# Designing a nanobody against a RelE/StbE toxin

The target is a bacterial type II toxin-antitoxin system mRNA interferase toxin of the RelE/StbE family.

Target sequence: MYKIEYHKQVFKDLDKIPNDIVEKIAKVIKELLDNPFPWRHKKLSGKLNTYRVRVGEYRIIYIISQQENKIRIMRVRHRKDIYRHMDF

Starting nanobody, numbered sequentially along the chain: QVQLVESGGSLVQPGGSLRLSCAASGRTFILKIMGWFRQAPGKEREFVAAINLNLGPINYADSAKGRFTLSRDNTKNTVYLQMNSLKPDDTAVYYCAASRSHRGEFVEEYFDYWGQGTQVTVSS

Here is the predicted structure of the unmutated complex.
Amino acid sequence: MYKIEYHKQVFKDLDKIPNDIVEKIAKVIKELLDNPFPWRHKKLSGKLNTYRVRVGEYRIIYIISQQENKIRIMRVRHRKDIYRHMDF
Amino acid sequence: QVQLVESGGSLVQPGGSLRLSCAASGRTFILKIMGWFRQAPGKEREFVAAINLNLGPINYADSAKGRFTLSRDNTKNTVYLQMNSLKPDDTAVYYCAASRSHRGEFVEEYFDYWGQGTQVTVSS
Repeated sequence: MYKIEYHKQVFKDLDKIPNDIVEKIAKVIKELLDNPFPWRHKKLSGKLNTYRVRVGEYRIIYIISQQENKIRIMRVRHRKDIYRHMDF
Repeated sequence: QVQLVESGGSLVQPGGSLRLSCAASGRTFILKIMGWFRQAPGKEREFVAAINLNLGPINYADSAKGRFTLSRDNTKNTVYLQMNSLKPDDTAVYYCAASRSHRGEFVEEYFDYWGQGTQVTVSS
């Protein structure tokens, strides 16, 4: 069973997001434990084992390590910002 | 307006256990992190443990790891600190604290709301 880890930047990202949307994001993150590849996921080109899943206008960017059984939540960004300054 | 009320502080023998409770009331929907600090006489207030109320991760100070367990009641805006294997060095006033920010810097300056404290005394 996978474990969830959060990059420290996620907490800063969430402070910019309305509370009702943060609740939806938290629910989707928990659902990744059961299915890390929901039908609305997409693999990000140019990055190893990196995916995004949508929640309204926002995207959750995560990395899967099958060897470690870990899902690392890297960013939560508005769809217009998803490809800007991806430094991870 | 948010109020935090601690309870459960007591006198216990070394090696004993104690469970602290903190109930939040008022505009609790603005809270992102809840947790515990403690202050021994003559010392600065130090972080013990905190939970992110939306995402769930819990952070512990090194002095608490393995002995203390933070938990919450999802329906009552309440967090608990289960304290096991208590030592005289754990003697302090324990404060519930809460933050309006998701940031995980666990220093007292980042916590916006504080309870009045509950005394824990570990003595033979």

All structures and binding outcomes here are computer predictions, not measurements.

## The three binding loops

What does Phe29→Ser + Lys32→Leu + Pro57→Asn do to the starting nanobody? The mutant comes out far behind in the prediction. Originally, Phe29 and Lys32 in the binder's first loop, CDR1, both reach the target's Asn19, one grazing it and the other donating a hydrogen bond. Pro57 in CDR2 rests against the target's Tyr6. Leucine cannot make lysine's bond, but the mutant has no reliable modelled pose, and no single edit can be blamed.

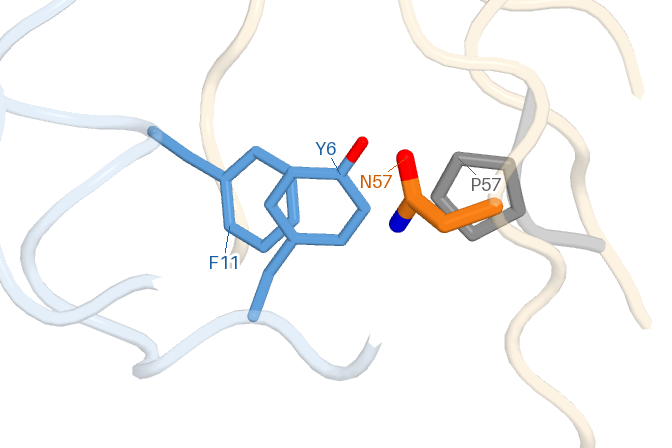
Pro57→Asn near the target's Tyr6 and Phe11, with the old side chain gray, the new one orange and target residues blue. Only one of the repeated predictions is pictured each time, with dashes for its possible hydrogen bonds; the text counts only contacts that most of the models share.

How about Phe29→Val + Leu55→Ser + Ser101→Asn + His102→Leu? Computed binding drops sharply, and no convincing complex forms. In the starting design, Leu55 in CDR2 nestles among the target's Tyr6, Phe11, Leu14 and Ala26. In CDR3, Ser101 hydrogen-bonds to the target's Asp15, while His102 lies against Phe11, Leu14 and Asp15. These edits disturb hydrophobic and polar contacts together, so their effects cannot be separated.

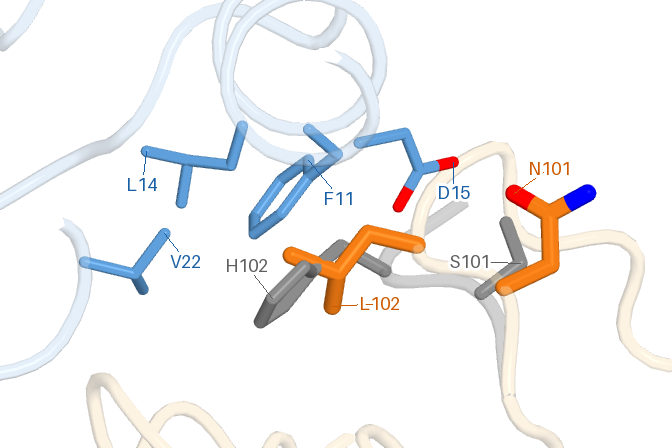
His102→Leu and Ser101→Asn, overlaid on the earlier pose, with the target's Phe11, Leu14, Asp15 and Val22.

## Around the target's Val22 and Asp15

What happens with Asn54→Tyr in CDR2? It is predicted to improve binding greatly, and this becomes the best design so far. Asparagine touches only the target's Val22, whereas tyrosine spreads across Asn19, Val22 and Glu23. A broad ring probably covers this helical surface better than a small amide. Elsewhere, the binder's Arg103 gains a salt bridge to Asp15, and Lys32 loses its hydrogen bond to Asn19.

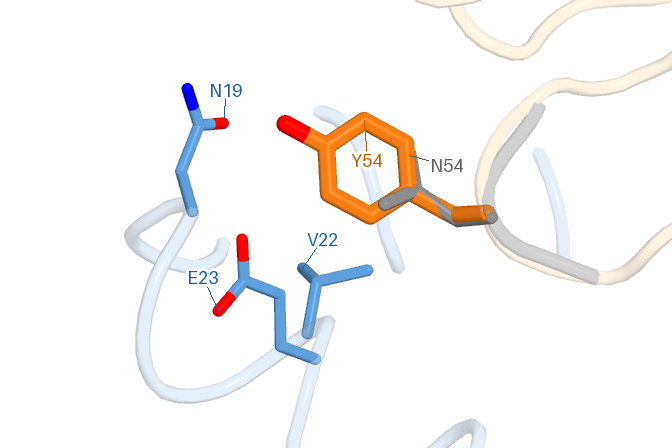
Asn54→Tyr beside the target's Asn19, Val22 and Glu23.

And His102→Tyr in CDR3? Computed binding goes down a long way. Tyrosine keeps histidine's contacts with the target's Phe11, Leu14 and Asp15, preserves the backbone hydrogen bond to Asp15, and even reaches Val22. The contacts alone do not explain the loss, though the larger ring may fit this spot less comfortably.

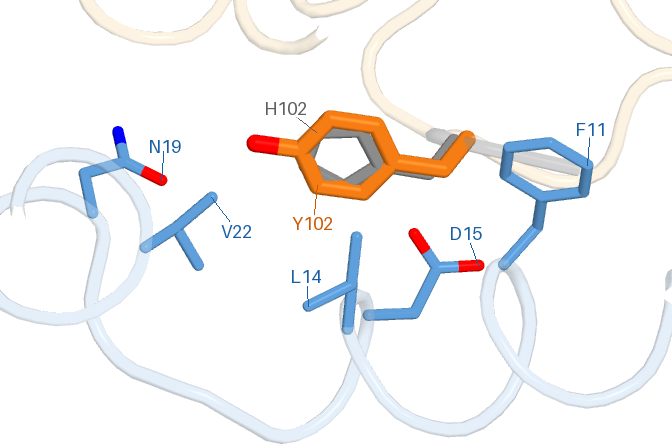
His102→Tyr among the target's Phe11, Leu14, Asp15, Asn19 and Val22.

Where does Phe29→Ser + Tyr54→Phe + Ser101→Arg + Glu108→Asp land? It falls behind the best design so far in the prediction. Position 29, which now hydrogen-bonds to the target's Asn19 through its backbone, keeps that bond as serine. Phe54 covers the same residues as tyrosine, and position 108 makes no lasting contact either way. Arg101 leans on the target's Asp15 without serine's hydrogen bond, and Arg103 loses its salt bridge, so the cost may lie around Asp15.

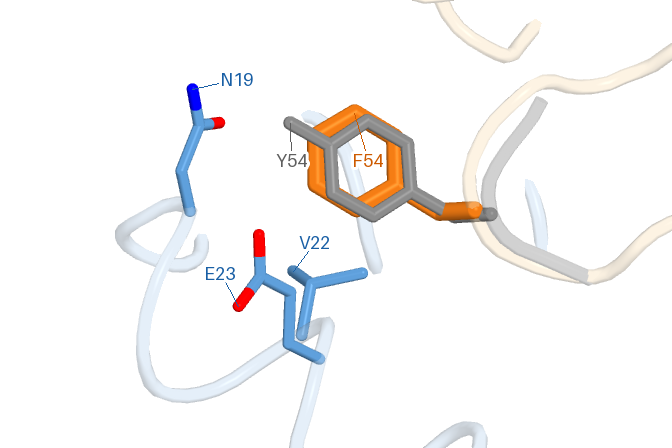
The Tyr54→Phe edit of this mutant, with the target's Asn19, Val22 and Glu23.

What does Tyr54→Phe do alone? Computed binding goes up, and Phe54 is carried forward. The ring still lies over the target's Asn19, Val22 and Glu23, although the binder's Pro57 slips away from Tyr6. The contacts offer no clear cause, but tyrosine's hydroxyl may cost something to bury without a good partner. A favorable edit can evidently hide inside an unfavorable combination.

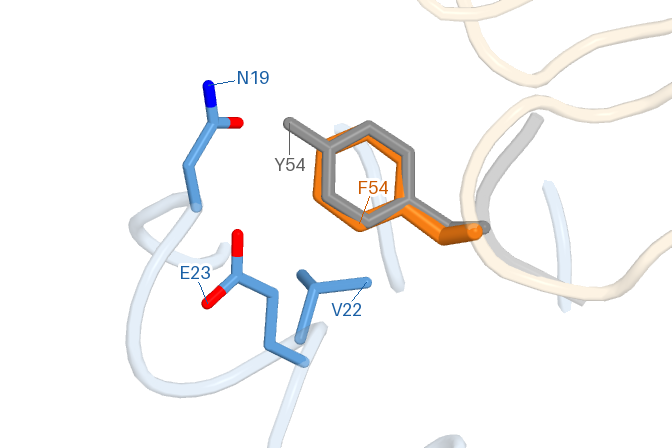
Tyr54→Phe against the target's Asn19, Val22 and Glu23.

## Along the target's Phe11 helix

How does Gly104→Tyr in CDR3 fare? It is predicted to impair binding. Glycine has no steady contact with the target, while tyrosine reaches Phe11 and the binder's Pro57 returns to Tyr6. However, the neighboring Arg103 loses its contact with the target's Lys12. With the loop as it stands, the added ring may not repay the adjustment needed to accommodate it.

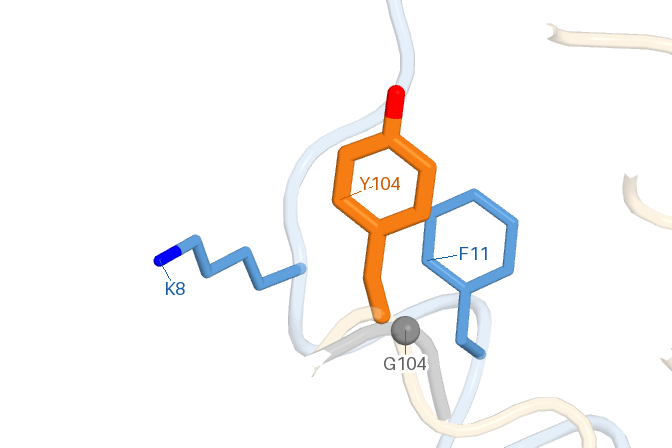
Gly104→Tyr near the target's Lys8 and Phe11.

What about Ser101→Arg by itself? This one comes out behind in the prediction. Arginine might seem a natural partner for the target's acidic Asp15, but it merely rests against it, forming no salt bridge and giving up serine's hydrogen bond. The binder's Lys32 regains its bond to Asn19, while Arg103 leaves Lys12. The lost bond to Asp15 is a plausible cost in this setting.

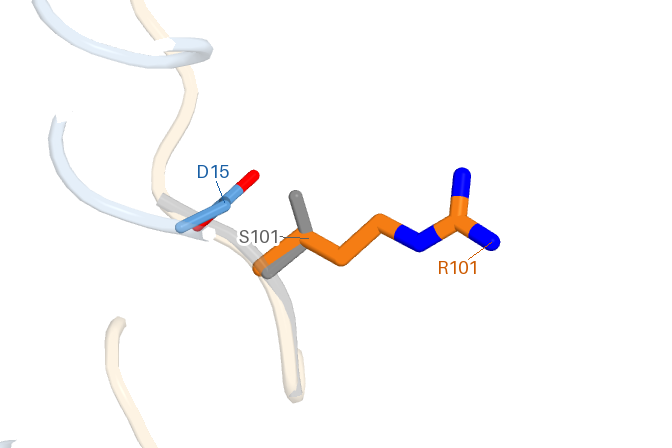
Ser101→Arg next to the target's Asp15.

What comes of Asn52→Asp in CDR2? Computed binding goes down. Asparagine only brushes the target's Phe11, and aspartate sits more firmly against it. The binder's Lys32 also bonds to Asn19, and Pro57 touches Tyr6 and Phe11. Despite these additions, pressing a negative charge against a nonpolar ring probably carries a penalty for shedding water.

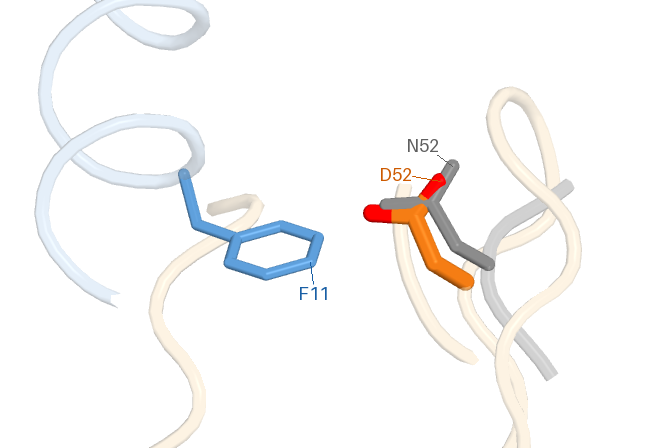
Asn52→Asp beside the target's Phe11.

## The hydrophobic patch and its surroundings

What is the effect of Ile33→Glu + Phe54→Tyr + Ser99→Ala + Tyr110→Leu? The mutant trails by a wide margin in the prediction, with no dependable pose. Of these binder residues, only Phe54 has steady contacts with the target, and tyrosine there has already given a well-defined complex. That suggests the other edits contribute, perhaps by changing how the loops are supported, though none is tested alone.

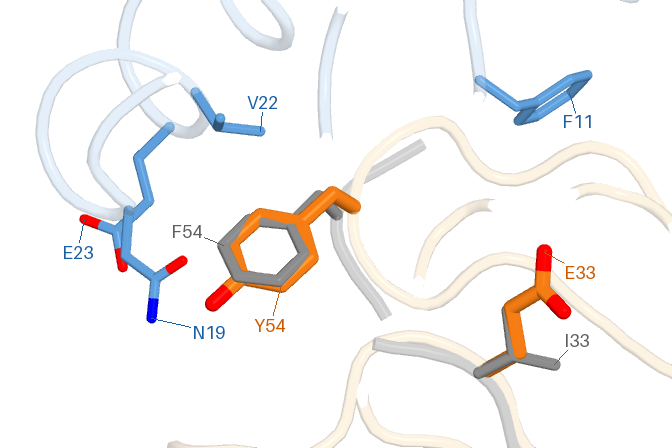
Phe54→Tyr and Ile33→Glu with the target's Phe11, Asn19, Val22 and Glu23.

What does Leu55→Arg do? It is predicted to impair binding severely, leaving no trustworthy pose. Leucine fits into the largely hydrophobic patch formed by the target's Tyr6, Phe11, Leu14 and Ala26. Arginine is longer and charged, and none of those residues can balance its charge. Since this is a lone edit, it is the clearest evidence that position 55 anchors the modelled interface.

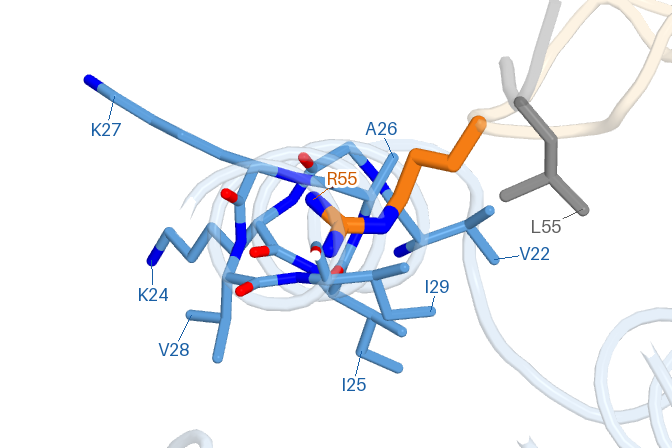
Leu55→Arg, overlaid on the earlier pose, with the target's stretch from Val22 to Ile29.

And Phe29→Met + Leu55→Gly + His102→Lys + Arg103→Lys? Computed binding falls steeply, and the nanobody finds no settled position. Glycine removes the side chain that filled the hydrophobic patch, and Lys102 puts a charge where histidine met the target's Phe11 and Leu14. Positions 29 and 103 previously contacted Asn19 and Lys12. The result fits the importance of Leu55 and His102 without isolating either.

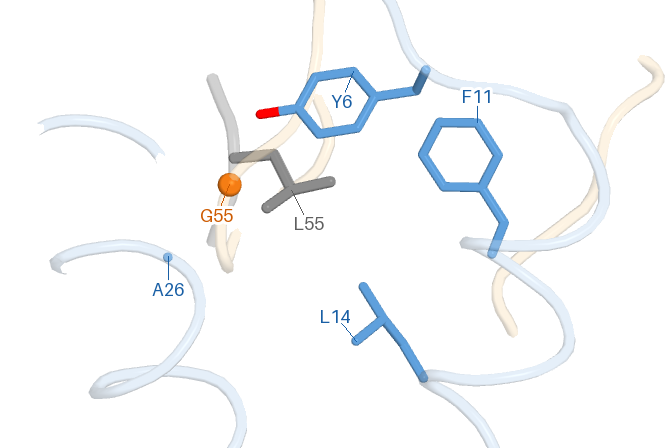
Leu55→Gly, overlaid on the earlier pose, with the target's Tyr6, Phe11, Leu14 and Ala26.

## CDR3 and the neighboring loops

How does Ser101→Thr compare? It comes out behind in the prediction. Threonine retains a hydroxyl, yet only skims the target's Asp15, where serine makes a hydrogen bond. Its extra methyl group may turn that hydroxyl away. The binder's Pro57 picks up contacts with Tyr6 and Phe11, which apparently do not compensate.

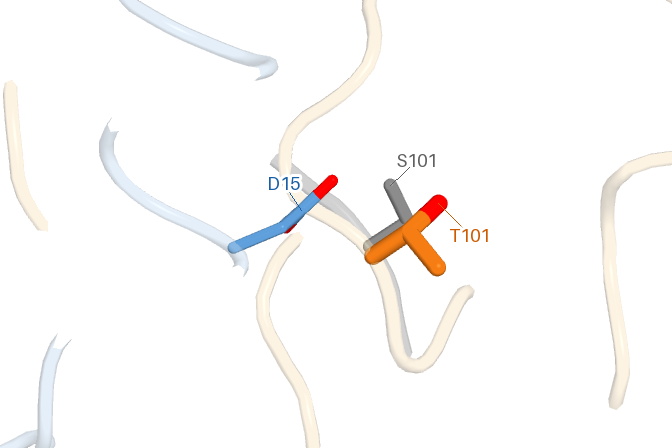
Ser101→Thr beside the target's Asp15.

What follows from Phe29→Ser + Phe54→Tyr + Ser101→Gly? Computed binding goes down substantially. Ser29 preserves the backbone bond to the target's Asn19, but Tyr54 covers only Val22 and Glu23, and Gly101 hardly reaches Asp15. The binder's Pro57 again meets Tyr6 and Phe11. Returning to the less favored ring while losing serine's hydrogen bond may impose two costs at once.

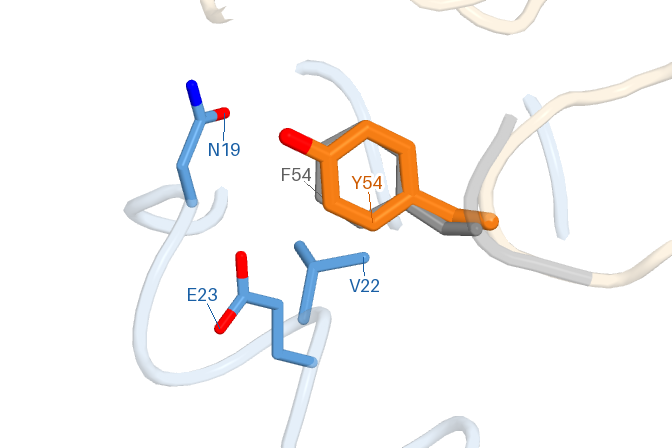
The Phe54→Tyr edit of this mutant, with the target's Asn19, Val22 and Glu23.

What about Pro57→Lys + Ser101→Arg + Glu108→Pro? The combination is predicted to improve binding and becomes the best design so far. Lys57 lies against the target's Tyr6, which proline was no longer holding, and lysine's long chain can suit an aromatic face. Arg101 only grazes Asp15, but the binder's Arg103 gains a backbone hydrogen bond to that residue and a contact with Phe11. Position 108 still has no steady contact, though proline could reshape CDR3. Since Arg101 alone was unfavorable, its companions seem to offset or change its effect.

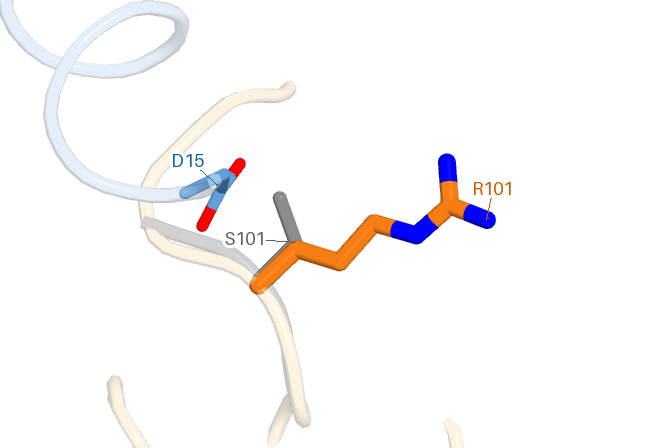
The Ser101→Arg edit of this mutant, with the target's Asp15.

How does Phe29→Ser + Ile33→Thr + Gly104→Tyr + Val107→Arg fare on that background? It comes out ahead in the prediction, and these edits are kept. Tyr104 now spans the target's Lys8, Phe11 and Lys12, where glycine made no steady contact and the earlier tyrosine reached only Phe11. Ser29 keeps the backbone bond to Asn19, and the binder's Lys32 bonds to it again. Arg103 gives up Phe11, Lys12 and its backbone bond to Asp15, while positions 33 and 107 remain without steady contacts. The altered loop may seat the ring better, but the gain belongs to the whole set.

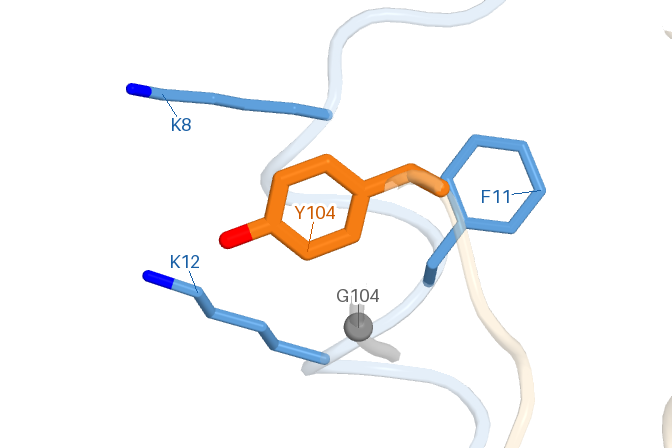
Gly104→Tyr with the target's Lys8, Phe11 and Lys12, the old binder overlaid on the new pose.

## What this target wants from a binder

That last mutant is the best design overall, far ahead of the start in predicted binding and with a confidently modelled interface. It differs from the start by carrying Ser29, Thr33, Phe54, Lys57, Arg101, Tyr104, Arg107 and Pro108.

Final sequence: QVQLVESGGSLVQPGGSLRLSCAASGRTSILKTMGWFRQAPGKEREFVAAINLFLGKINYADSAKGRFTLSRDNTKNTVYLQMNSLKPDDTAVYYCAASRRHRYEFRPEYFDYWGQGTQVTVSS

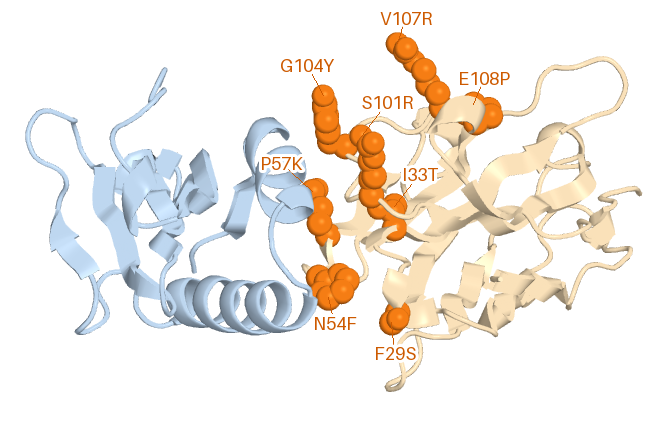
The final complex, with the target pale blue, the binder pale orange and side chains that differ from the start shown as orange spheres.

The predictions favor a hydrophobic center. Binder position 55 suits leucine, set among the target's Tyr6, Phe11, Leu14 and Ala26. Position 54 wants an aromatic ring over Asn19, Val22 and Glu23, with phenylalanine preferred to tyrosine. Position 102 does best as histidine, touching Phe11 and Leu14 while its backbone bonds to Asp15.

Around that center, the binder reaches the target's Asn19 through Lys32 and the backbone of position 29, which works with a small side chain. Lys57 on Tyr6 and Tyr104 across Lys8, Phe11 and Lys12 extend the interface, though both are favored only as parts of combinations. At position 101, serine's hydrogen bond to Asp15 is preferred over either single replacement, and arginine is carried forward only alongside other edits.

The predictions argue against arginine at 55, aspartate at 52 and tyrosine at 102, and every mutant that replaces Leu55 loses its pose. Extra contacts are not enough: each side chain has to suit both the surface it meets and the loop that holds it.